Reading a nanobody interface on a bacterial toxin 44 domain

The binder covers a surface made of two stretches of its target, a bacterial toxin 44 domain-containing protein. One is a glycine- and proline-bearing loop that runs into a helix near the N-terminus. The other is a cluster of aromatic side chains around an aspartate.

Target sequence: MASVPLSGPGSMVIANNMREARLHGMSRNMATPSTYYWFYQKVRNGGPWDYKKFDPYFAAFGNFNFGAAGTAAGIPANILLMGAGWAQGRAGTSKPEWGKWHEKPPYGDDPTDQRNIREGIEYAIQNGY

Starting nanobody (VHH): EVQVVESGGGLVQPGGSLRLSCAASGFPGSFPNIIIGWYRQAPGNQHERVAIINNLGNIHYPDSVKGRFTISRDNAKNTGYLQMNSLKSEDTAVYYCATMDLSPDDPNYKYWGQGTQVTVSS

Predicted complex (target, then binder):
Amino acid sequence: MASVPLSGPGSMVIANNMREARLHGMSRNMATPSTYYWFYQKVRNGGPWDYKKFDPYFAAFGNFNFGAAGTAAGIPANILLMGAGWAQGRAGTSKPEWGKWHEKPPYGDDPTDQRNIREGIEYAIQNGY
Amino acid sequence: EVQVVESGGGLVQPGGSLRLSCAASGFPGSFPNIIIGWYRQAPGNQHERVAIINNLGNIHYPDSVKGRFTISRDNAKNTGYLQMNSLKSEDTAVYYCATMDLSPDDPNYKYWGQGTQVTVSS
Repeated sequence: MASVPLSGPGSMVIANNMREARLHGMSRNMATPSTYYWFYQKVRNGGPWDYKKFDPYFAAFGNFNFGAAGTAAGIPANILLMGAGWAQGRAGTSKPEWGKWHEKPPYGDDPTDQRNIREGIEYAIQNGY
Repeated sequence: EVQVVESGGGLVQPGGSLRLSCAASGFPGSFPNIIIGWYRQAPGNQHERVAIINNLGNIHYPDSVKGRFTISRDNAKNTGYLQMNSLKSEDTAVYYCATMDLSPDDPNYKYWGQGTQVTVSS
């Protein structure tokens, strides 16, 4: 059962972010190009949903929010997980044992980050997104 | 305009105690939705997190201060507190309060105070 990480601002923030994300998307898996652009502006480094910028302690919460809000926006789960891996590679913080972003899990991303994203995806689904 | 003001710093002998206050005002949202963090920075060092309390009352301390420092908040007074006991010379630093309003209505999410000096010296 997915639950919001305690290392962060709390479940009301996730709930609010999912509601906002749905307004910028459509139903599940129906995100449009404008949805992807909007979502990127929210989650990019330095963006409003870059929670680890406040404190690295919020990294798990940030990854959870990425999965939850992304799912609410209608972005498919595989796109979210692969996208995180791609971003990890571009930041120069990927490791060889994590593979390639376009192949298989963890898509070139930190396995802990991927787990938090997957839990966020499941949380959004459990909450009717 | 959001204002964050720390107080309560000073000079104290090793083993002593201080209580820092963090008064916050001007948020577009409500204070109960605010996360309060205390950070410190000694000369030549990076910021170190010493306490975080979220809006649900969940608290985190690093091992360096656990058992000695206690964070709390009084939402009715829009104030956070850091009780520092059993102070050591390595606790000497400027202490900053940071508040983070994650409301969608707040275009600025994180506000820092100006800092308050804590000096632990014989």

All structures and outcomes here are inferred from computational predictions, and none is measured. Nanobody numbering is sequential and follows no antibody scheme.

At the start, binder Ile35, Ile52, His60, Ala98 and Met100 lie against the cluster of target Phe54, Tyr57 and Phe58. Binder framework residues Tyr39 and Arg49 meet target Asp55 with a hydrogen bond and a salt bridge, respectively. Each mutant is made from and compared with the reference, meaning the best design so far.

Q: How does a mutant with p.Asn54Ser, p.Asn55Leu, p.Met100Trp and p.Leu102Gln compare with the reference?

A: It probably underperforms, and is set aside. In the reference, CDR2 Asn54 and Asn55 hydrogen-bond to the target backbone at Gly8 and Pro9, while CDR3 Met100 and Leu102 cover hydrophobic surface. The mutant cannot be placed reliably, so disrupted bonding and packing are only inferred.

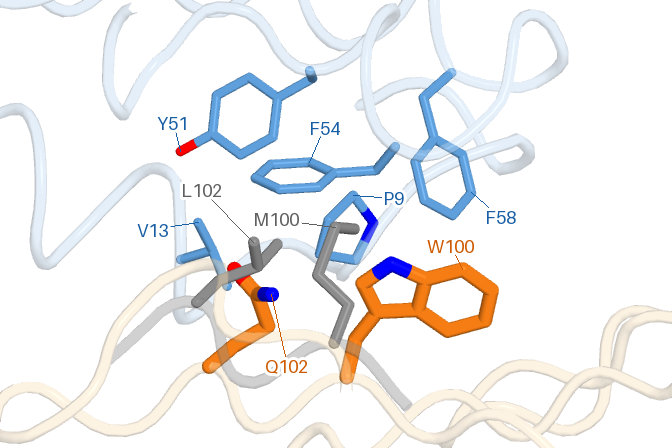
Close-up of p.Met100Trp and p.Leu102Gln, with old side chains gray, new ones orange, and target Pro9, Val13, Phe54 and Phe58 blue. Throughout, dashed lines are the polar contacts of just the one model drawn; the text follows the consensus of the predictions, so the two can differ.

Q: Do p.Ile35Val, p.Ser103Tyr and p.Asp106Ser weaken binding?

A: No, predicted binding looks unaffected, and the reference stays. In CDR1, Val35 keeps isoleucine's contact with target Pro9 and trades target Phe58 for Phe54. Binder position 103 makes no lasting contact either way, and Ser106 only grazes target Pro48. Binder Asn54 gains packing on target Pro9 as Asn55 loses its hydrogen bond there, so small changes may cancel.

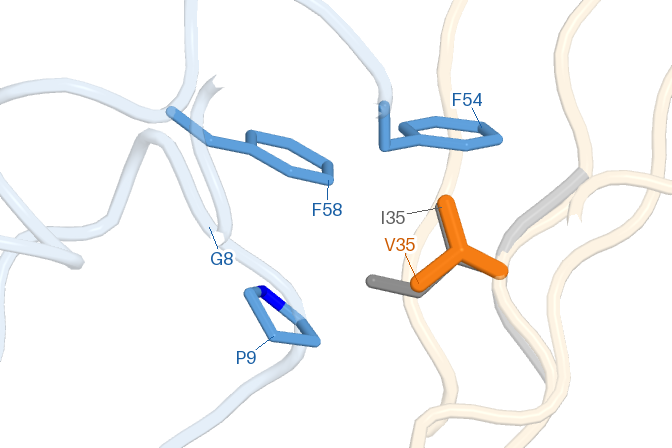
The replacement p.Ile35Val beside target Pro9, Phe54 and Phe58.

Q: Suppose p.Ile35Leu, p.Asn54Tyr, p.Leu56Val and p.Lys110Glu are introduced. What happens to binding?

A: Predicted binding decreases, so none is kept. In the reference, binder Lys110 rests on target Phe54 and hydrogen-bonds to its backbone. Glutamate is shorter and its side chain donates no hydrogen bond, while tyrosine at binder position 54 may crowd target Gly8. No dependable pose is available to check either idea.

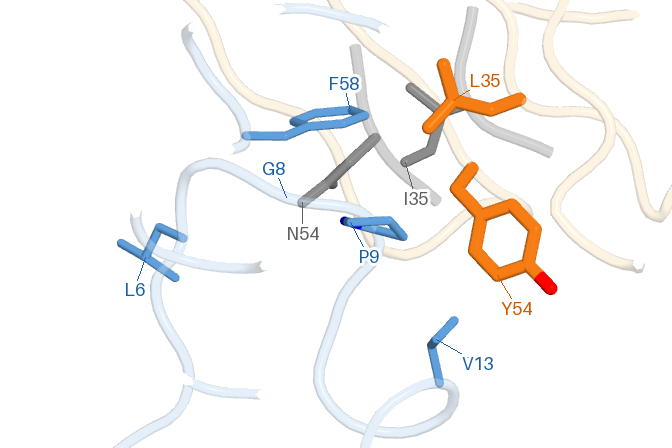
The replacements p.Ile35Leu and p.Asn54Tyr with target Gly8, Pro9 and Phe58.

Q: Can you tell whether p.Asn33Val, p.His60Met, p.Thr99Ile and p.Met100Gln damage the interface?

A: Yes, predicted binding suffers, and the reference stands. Binder Asn33 and Thr99 offer little contact, but His60 leans on target Tyr57, and Met100 on target Phe54 and Phe58. Removing a ring and bringing a polar amide to this aromatic patch plausibly costs packing, although the new contacts are uncertain.

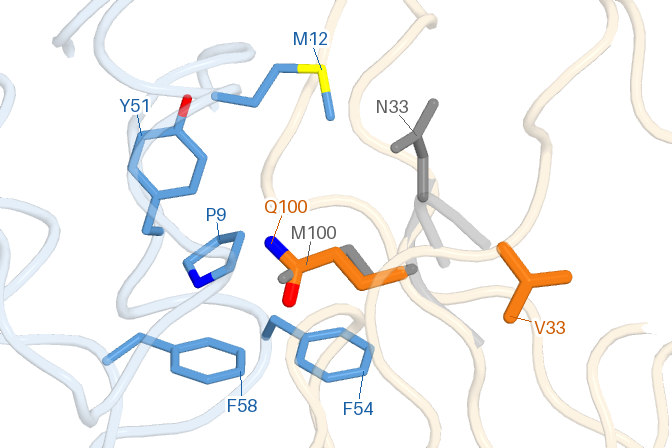
The replacements p.Met100Gln and p.Asn33Val, laid onto the reference pose, with target Pro9, Phe54 and Phe58.

Q: How do p.Ile35Asn, p.Asn54Arg, p.Leu56Ile and p.Leu102Tyr affect this binder?

A: The mutant probably falls short of the reference and is dropped. Binder Ile35 and Leu102 both enclose target Pro9 in the reference, and its nonpolar ring may suit neither a polar asparagine nor a bulky tyrosine. Arginine could also forfeit the bond to target Gly8. The model settles on no clear arrangement.

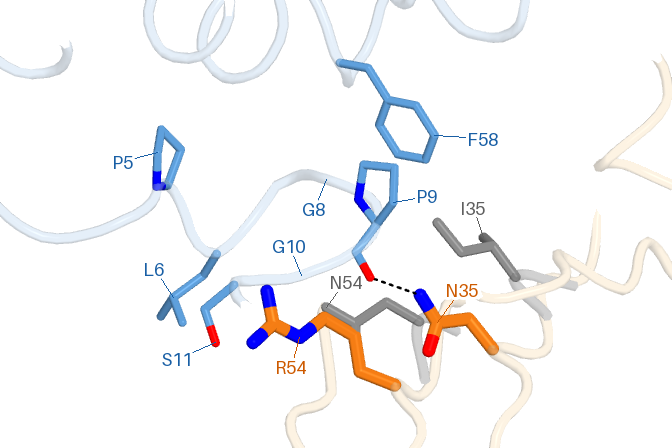
The replacements p.Asn54Arg and p.Ile35Asn near target Gly8, Pro9 and Phe58.

Q: Is binding weakened by p.Asn33Phe, p.Ile52Val, p.Asn54Tyr and p.Pro104Val?

A: Yes, it is predicted to be, and the reference remains. Binder Ile52 spans target Asp55, Tyr57 and Phe58, which the shorter valine may cover less well. The binder also loses the amide that bonds to target Gly8. With the mutant's placement unresolved, the cause stays open.

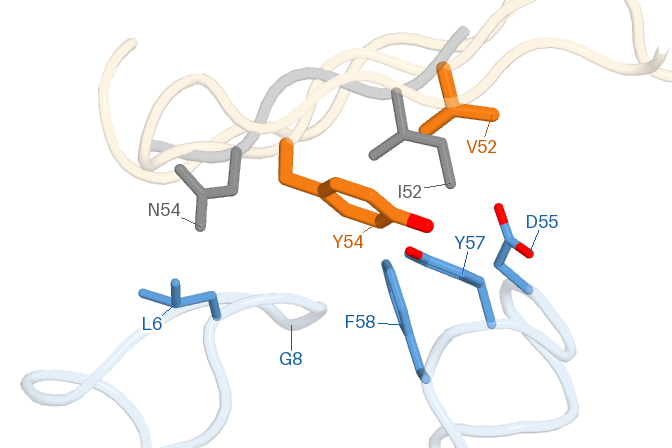
The replacements p.Asn54Tyr and p.Ile52Val with target Gly8, Asp55, Tyr57 and Phe58.

Q: What happens to binding with p.His60Ile, p.Met100Lys, p.Tyr109Val and p.Lys110Tyr?

A: It is expected to decrease, so nothing carries forward. Lysine in place of binder Met100 would bring a charge against target Phe54 and Phe58, where shedding water could be costly. The contacts of binder His60 and Lys110 with the aromatic cluster are also at risk, though no trustworthy pose shows their fate.

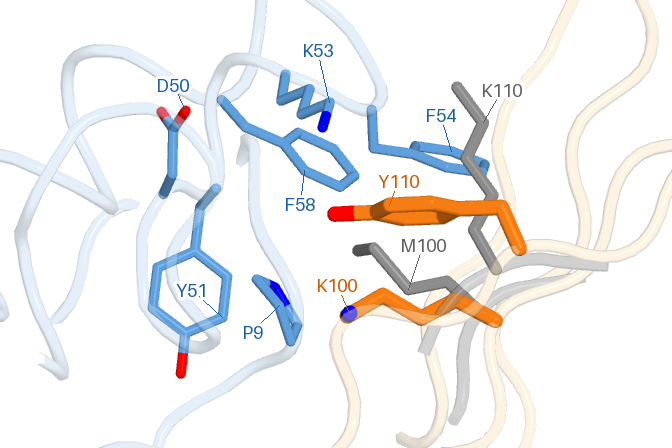
The replacements p.Met100Lys and p.Lys110Tyr with target Lys53, Phe54 and Phe58.

Q: Would p.Ile36Met, p.Leu102Val, p.Ser103Tyr and p.Asp106Ser damage the interface?

A: No, predicted binding benefits greatly, and all four enter the new reference. Binder Val102 covers target Pro9 and Val13 as leucine does, with less bulk. Binder Met36 and Ser106 newly brush target Phe54 and Pro48, respectively, and Tyr103 has no steady partner. Elsewhere, binder Ile35 gains packing on target Phe54, and Leu56 on target Gly10, although binder Asp105 approaches the like-charged target Glu20.

The surfaces may be seating more closely. Since p.Ser103Tyr and p.Asp106Ser also occur in the earlier neutral mutant, p.Ile36Met and p.Leu102Val are the likelier contributors, but neither is tested alone.

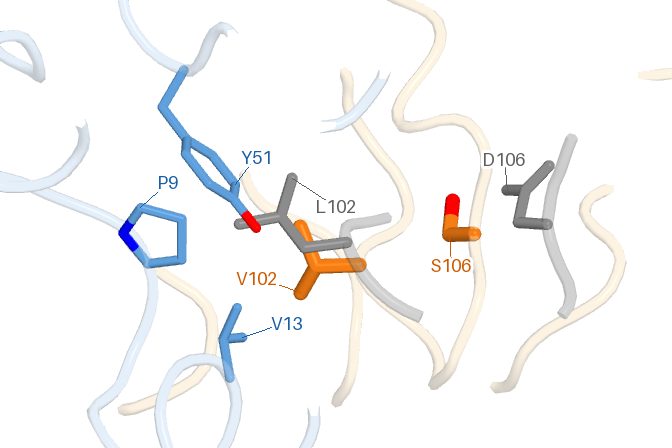
The replacements p.Leu102Val and p.Asp106Ser with target Pro9, Val13 and Tyr51.

Q: How does a mutant with p.Met36Lys, p.Leu56Trp and p.Thr99Gly compare with the reference?

A: It probably underperforms by a wide margin and is discarded. Binder Leu56 fits against target Gly10 and Met12, where tryptophan may be too large. Binder Met36 and Thr99 hardly reach target Phe54, so a charge and a flexible glycine there might instead unsettle the nanobody itself. The new contacts cannot be read with confidence.

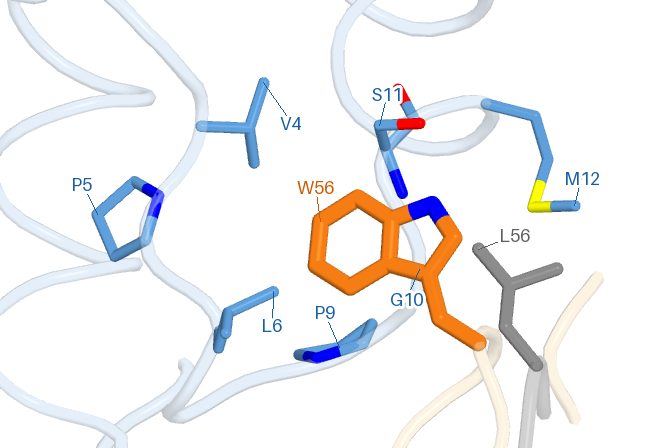
The replacement p.Leu56Trp, laid onto the reference pose, near target Gly10 and Met12.

Q: Do p.Asn54Tyr, p.His60Val, p.Pro107Tyr and p.Asn108Trp weaken binding?

A: Yes, modelled binding weakens sharply, and the reference stays. There, the backbones of CDR3 Pro107 and Asn108 hydrogen-bond to target Lys53, and Asn108 also bonds to the backbone of target Pro48. Large aromatics could distort this loop while the other replacements disturb CDR2, but no convincing pose emerges.

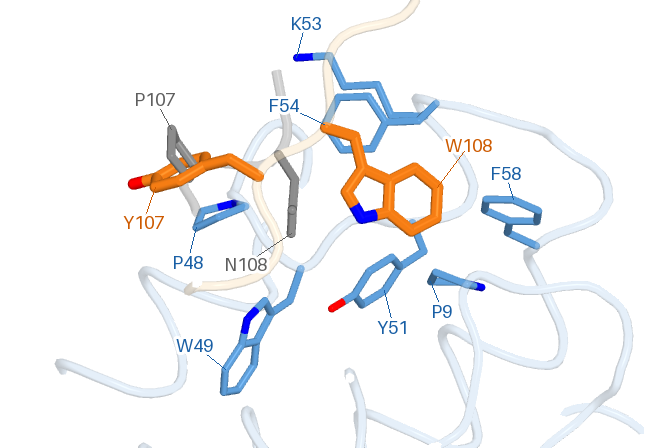
The replacements p.Asn108Trp and p.Pro107Tyr with target Pro48, Tyr51 and Lys53.

Q: If p.Ile35Val, p.Ile52Val, p.His60Phe and p.Thr99Val go in, what happens to binding?

A: Predicted binding drops steeply, and they are left behind. Binder Ile35 and Ile52 share target Phe58, and His60 meets target Tyr57. Each replacement looks mild, yet trimming both isoleucines could loosen the packing around one ring. That is conjecture, since the mutant's position is uncertain.

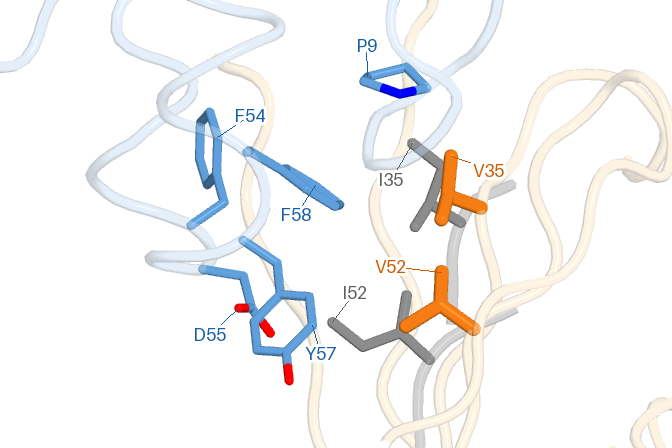
The replacements p.Ile35Val and p.Ile52Val with target Phe54, Tyr57 and Phe58.

Q: Can you tell whether p.Ile35Val, p.Ile52Tyr, p.Thr99Val and p.Lys110Tyr harm the interface?

A: Yes, binding is expected to suffer badly, so the reference holds. Tyrosine may not fit where binder Ile52 nestles among target Asp55, Tyr57 and Phe58, and may not reproduce the bond from binder Lys110 to target Phe54. The model offers no firm geometry to confirm this.

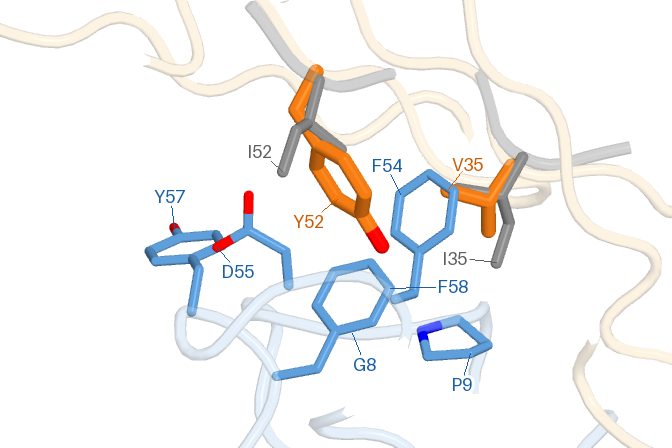
The replacements p.Ile52Tyr and p.Ile35Val, laid onto the reference pose, with target Asp55, Tyr57 and Phe58.

Q: How do p.Ile35Met, p.Asn55Val and p.Asn108Trp affect this binder?

A: The mutant probably falls far below the reference and is not kept. Binder Met35 retains isoleucine's partners. Binder Val55 exchanges asparagine's bond to target Gly10 for a backbone bond with target Pro9 and packing on Met12. Binder Trp108 lies on target Val13 and Tyr51, but the hydrogen bonds from positions 107 and 108 to target Lys53 and Pro48 disappear. New hydrophobic contact apparently fails to repay the lost polar links.

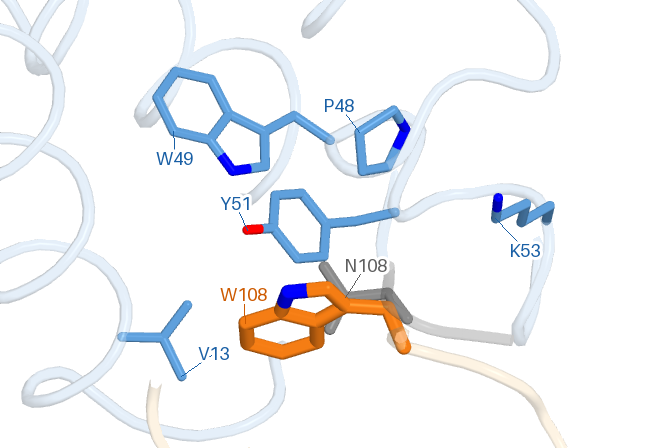
The replacement p.Asn108Trp among target Val13, Pro48, Tyr51 and Lys53.

Q: Is binding weakened by p.Ile35Pro, p.Asn54Leu and p.Asn108Gly?

A: Yes, severely in the prediction, and the reference is unchanged. Leucine and glycine lack the amides with which the binder reaches the target backbone at Gly8 and Pro48. Proline may also bend the strand that presents binder position 35 to target Pro9. These are inferences, as the mutant has no reliable pose.

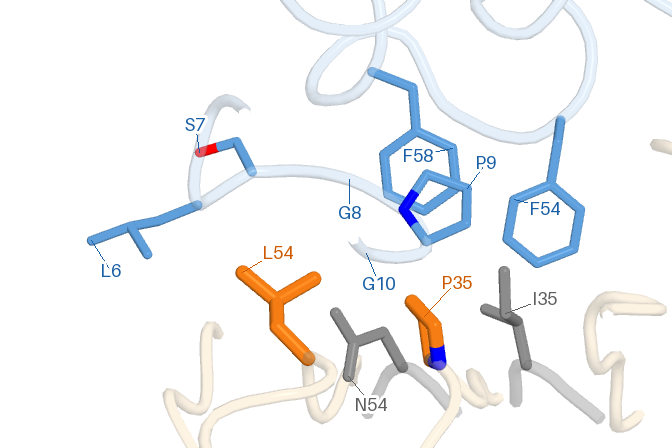
The replacements p.Asn54Leu and p.Ile35Pro with target Gly8, Pro9 and Phe58.

Q: What happens to binding with p.Ile35Leu, p.Ser106Gly, p.Asn108Phe and p.Lys110Val?

A: Computed binding decreases greatly, so none is retained. Phenylalanine and valine side chains cannot supply the hydrogen bonds that binder Asn108 and Lys110 make to the target backbone at Pro48 and Phe54. CDR3 may lose its hold, though where it ends up is unclear.

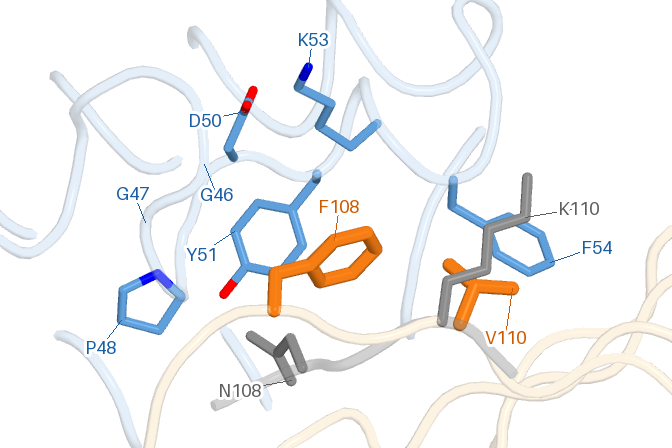
The replacements p.Asn108Phe and p.Lys110Val with target Pro48, Lys53 and Phe54.

Q: Would p.Asn54Tyr, p.Pro104Val and p.Pro107Glu damage the interface?

A: Yes, predicted binding suffers heavily, and the reference stands. Binder Pro104 rests on target Asn16, and the Pro107 backbone bonds to target Lys53. Losing both prolines may slacken CDR3, while tyrosine again displaces the amide facing target Gly8. The complex is too uncertain to separate these effects.

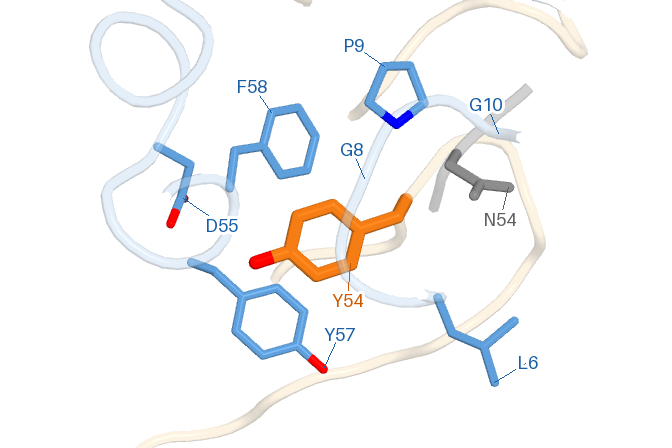
The replacement p.Asn54Tyr near target Leu6, Gly8 and Pro9.

Q: How does a mutant with p.Ile35Val, p.Asn58Arg and p.Asp105Glu compare with the reference?

A: It probably outperforms the reference, and takes its place. Binder Val35 keeps target Pro9, Phe54 and Phe58. Binder Arg58 lies against target Leu6, which asparagine only skims, and Glu105 adds packing on target Glu20 despite the persisting like charges. Binder Met100 also regains contact with target Phe58. Longer side chains may help by reaching more surface, but no single replacement can be credited.

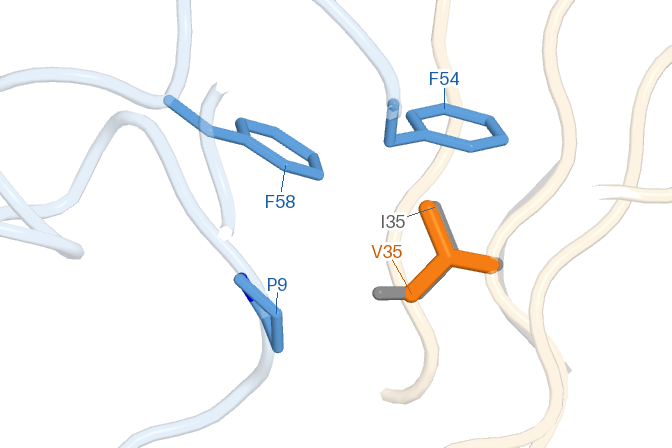
The replacement p.Ile35Val with target Pro9, Phe54 and Phe58.

This last mutant is the best design overall, carrying p.Ile35Val, p.Ile36Met, p.Asn58Arg, p.Leu102Val, p.Ser103Tyr, p.Asp105Glu and p.Asp106Ser. It is predicted to be far better than the start, with moderate confidence in its modelled interface.

Final sequence: EVQVVESGGGLVQPGGSLRLSCAASGFPGSFPNIVMGWYRQAPGNQHERVAIINNLGRIHYPDSVKGRFTISRDNAKNTGYLQMNSLKSEDTAVYYCATMDVYPESPNYKYWGQGTQVTVSS

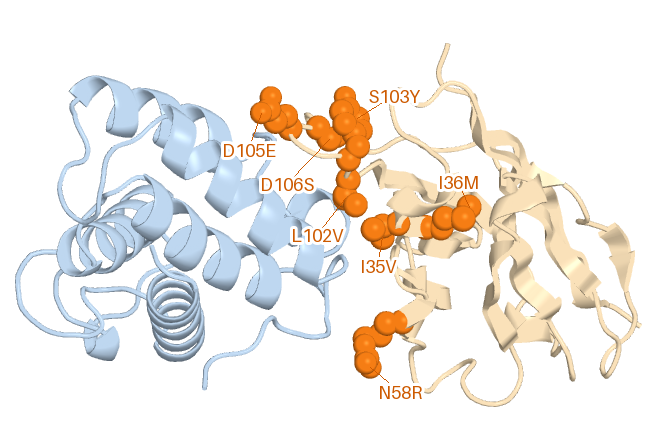
The final complex, with the target pale blue, the binder pale orange and side chains that differ from the start as orange spheres.

Because replacements always come in groups, the lesson for any one position is tentative. The predictions favor moderately sized nonpolar side chains over target Pro9, Val13 and the aromatic cluster: isoleucine or valine at binder position 35, with Ile52, Ala98, Met100 and Val102. Around these, binder Leu56, Arg58 and His60 cover target Met12, Leu6 and Tyr57, respectively. Binder Tyr39 and Arg49 hold target Asp55, although no mutant tests them.

The predictions also favor hydrogen-bond donors facing the target backbone, namely binder Asn54, Asn55, Asn108 and Lys110, and a CDR3 that keeps Pro104 and Pro107. Every mutant altering one of these fares worse. On that evidence, avoid trading those donors for hydrophobic bulk, putting large aromatics at binder positions 52, 54, 56 or 108, and replacing binder Met100 with a polar, charged or much larger side chain.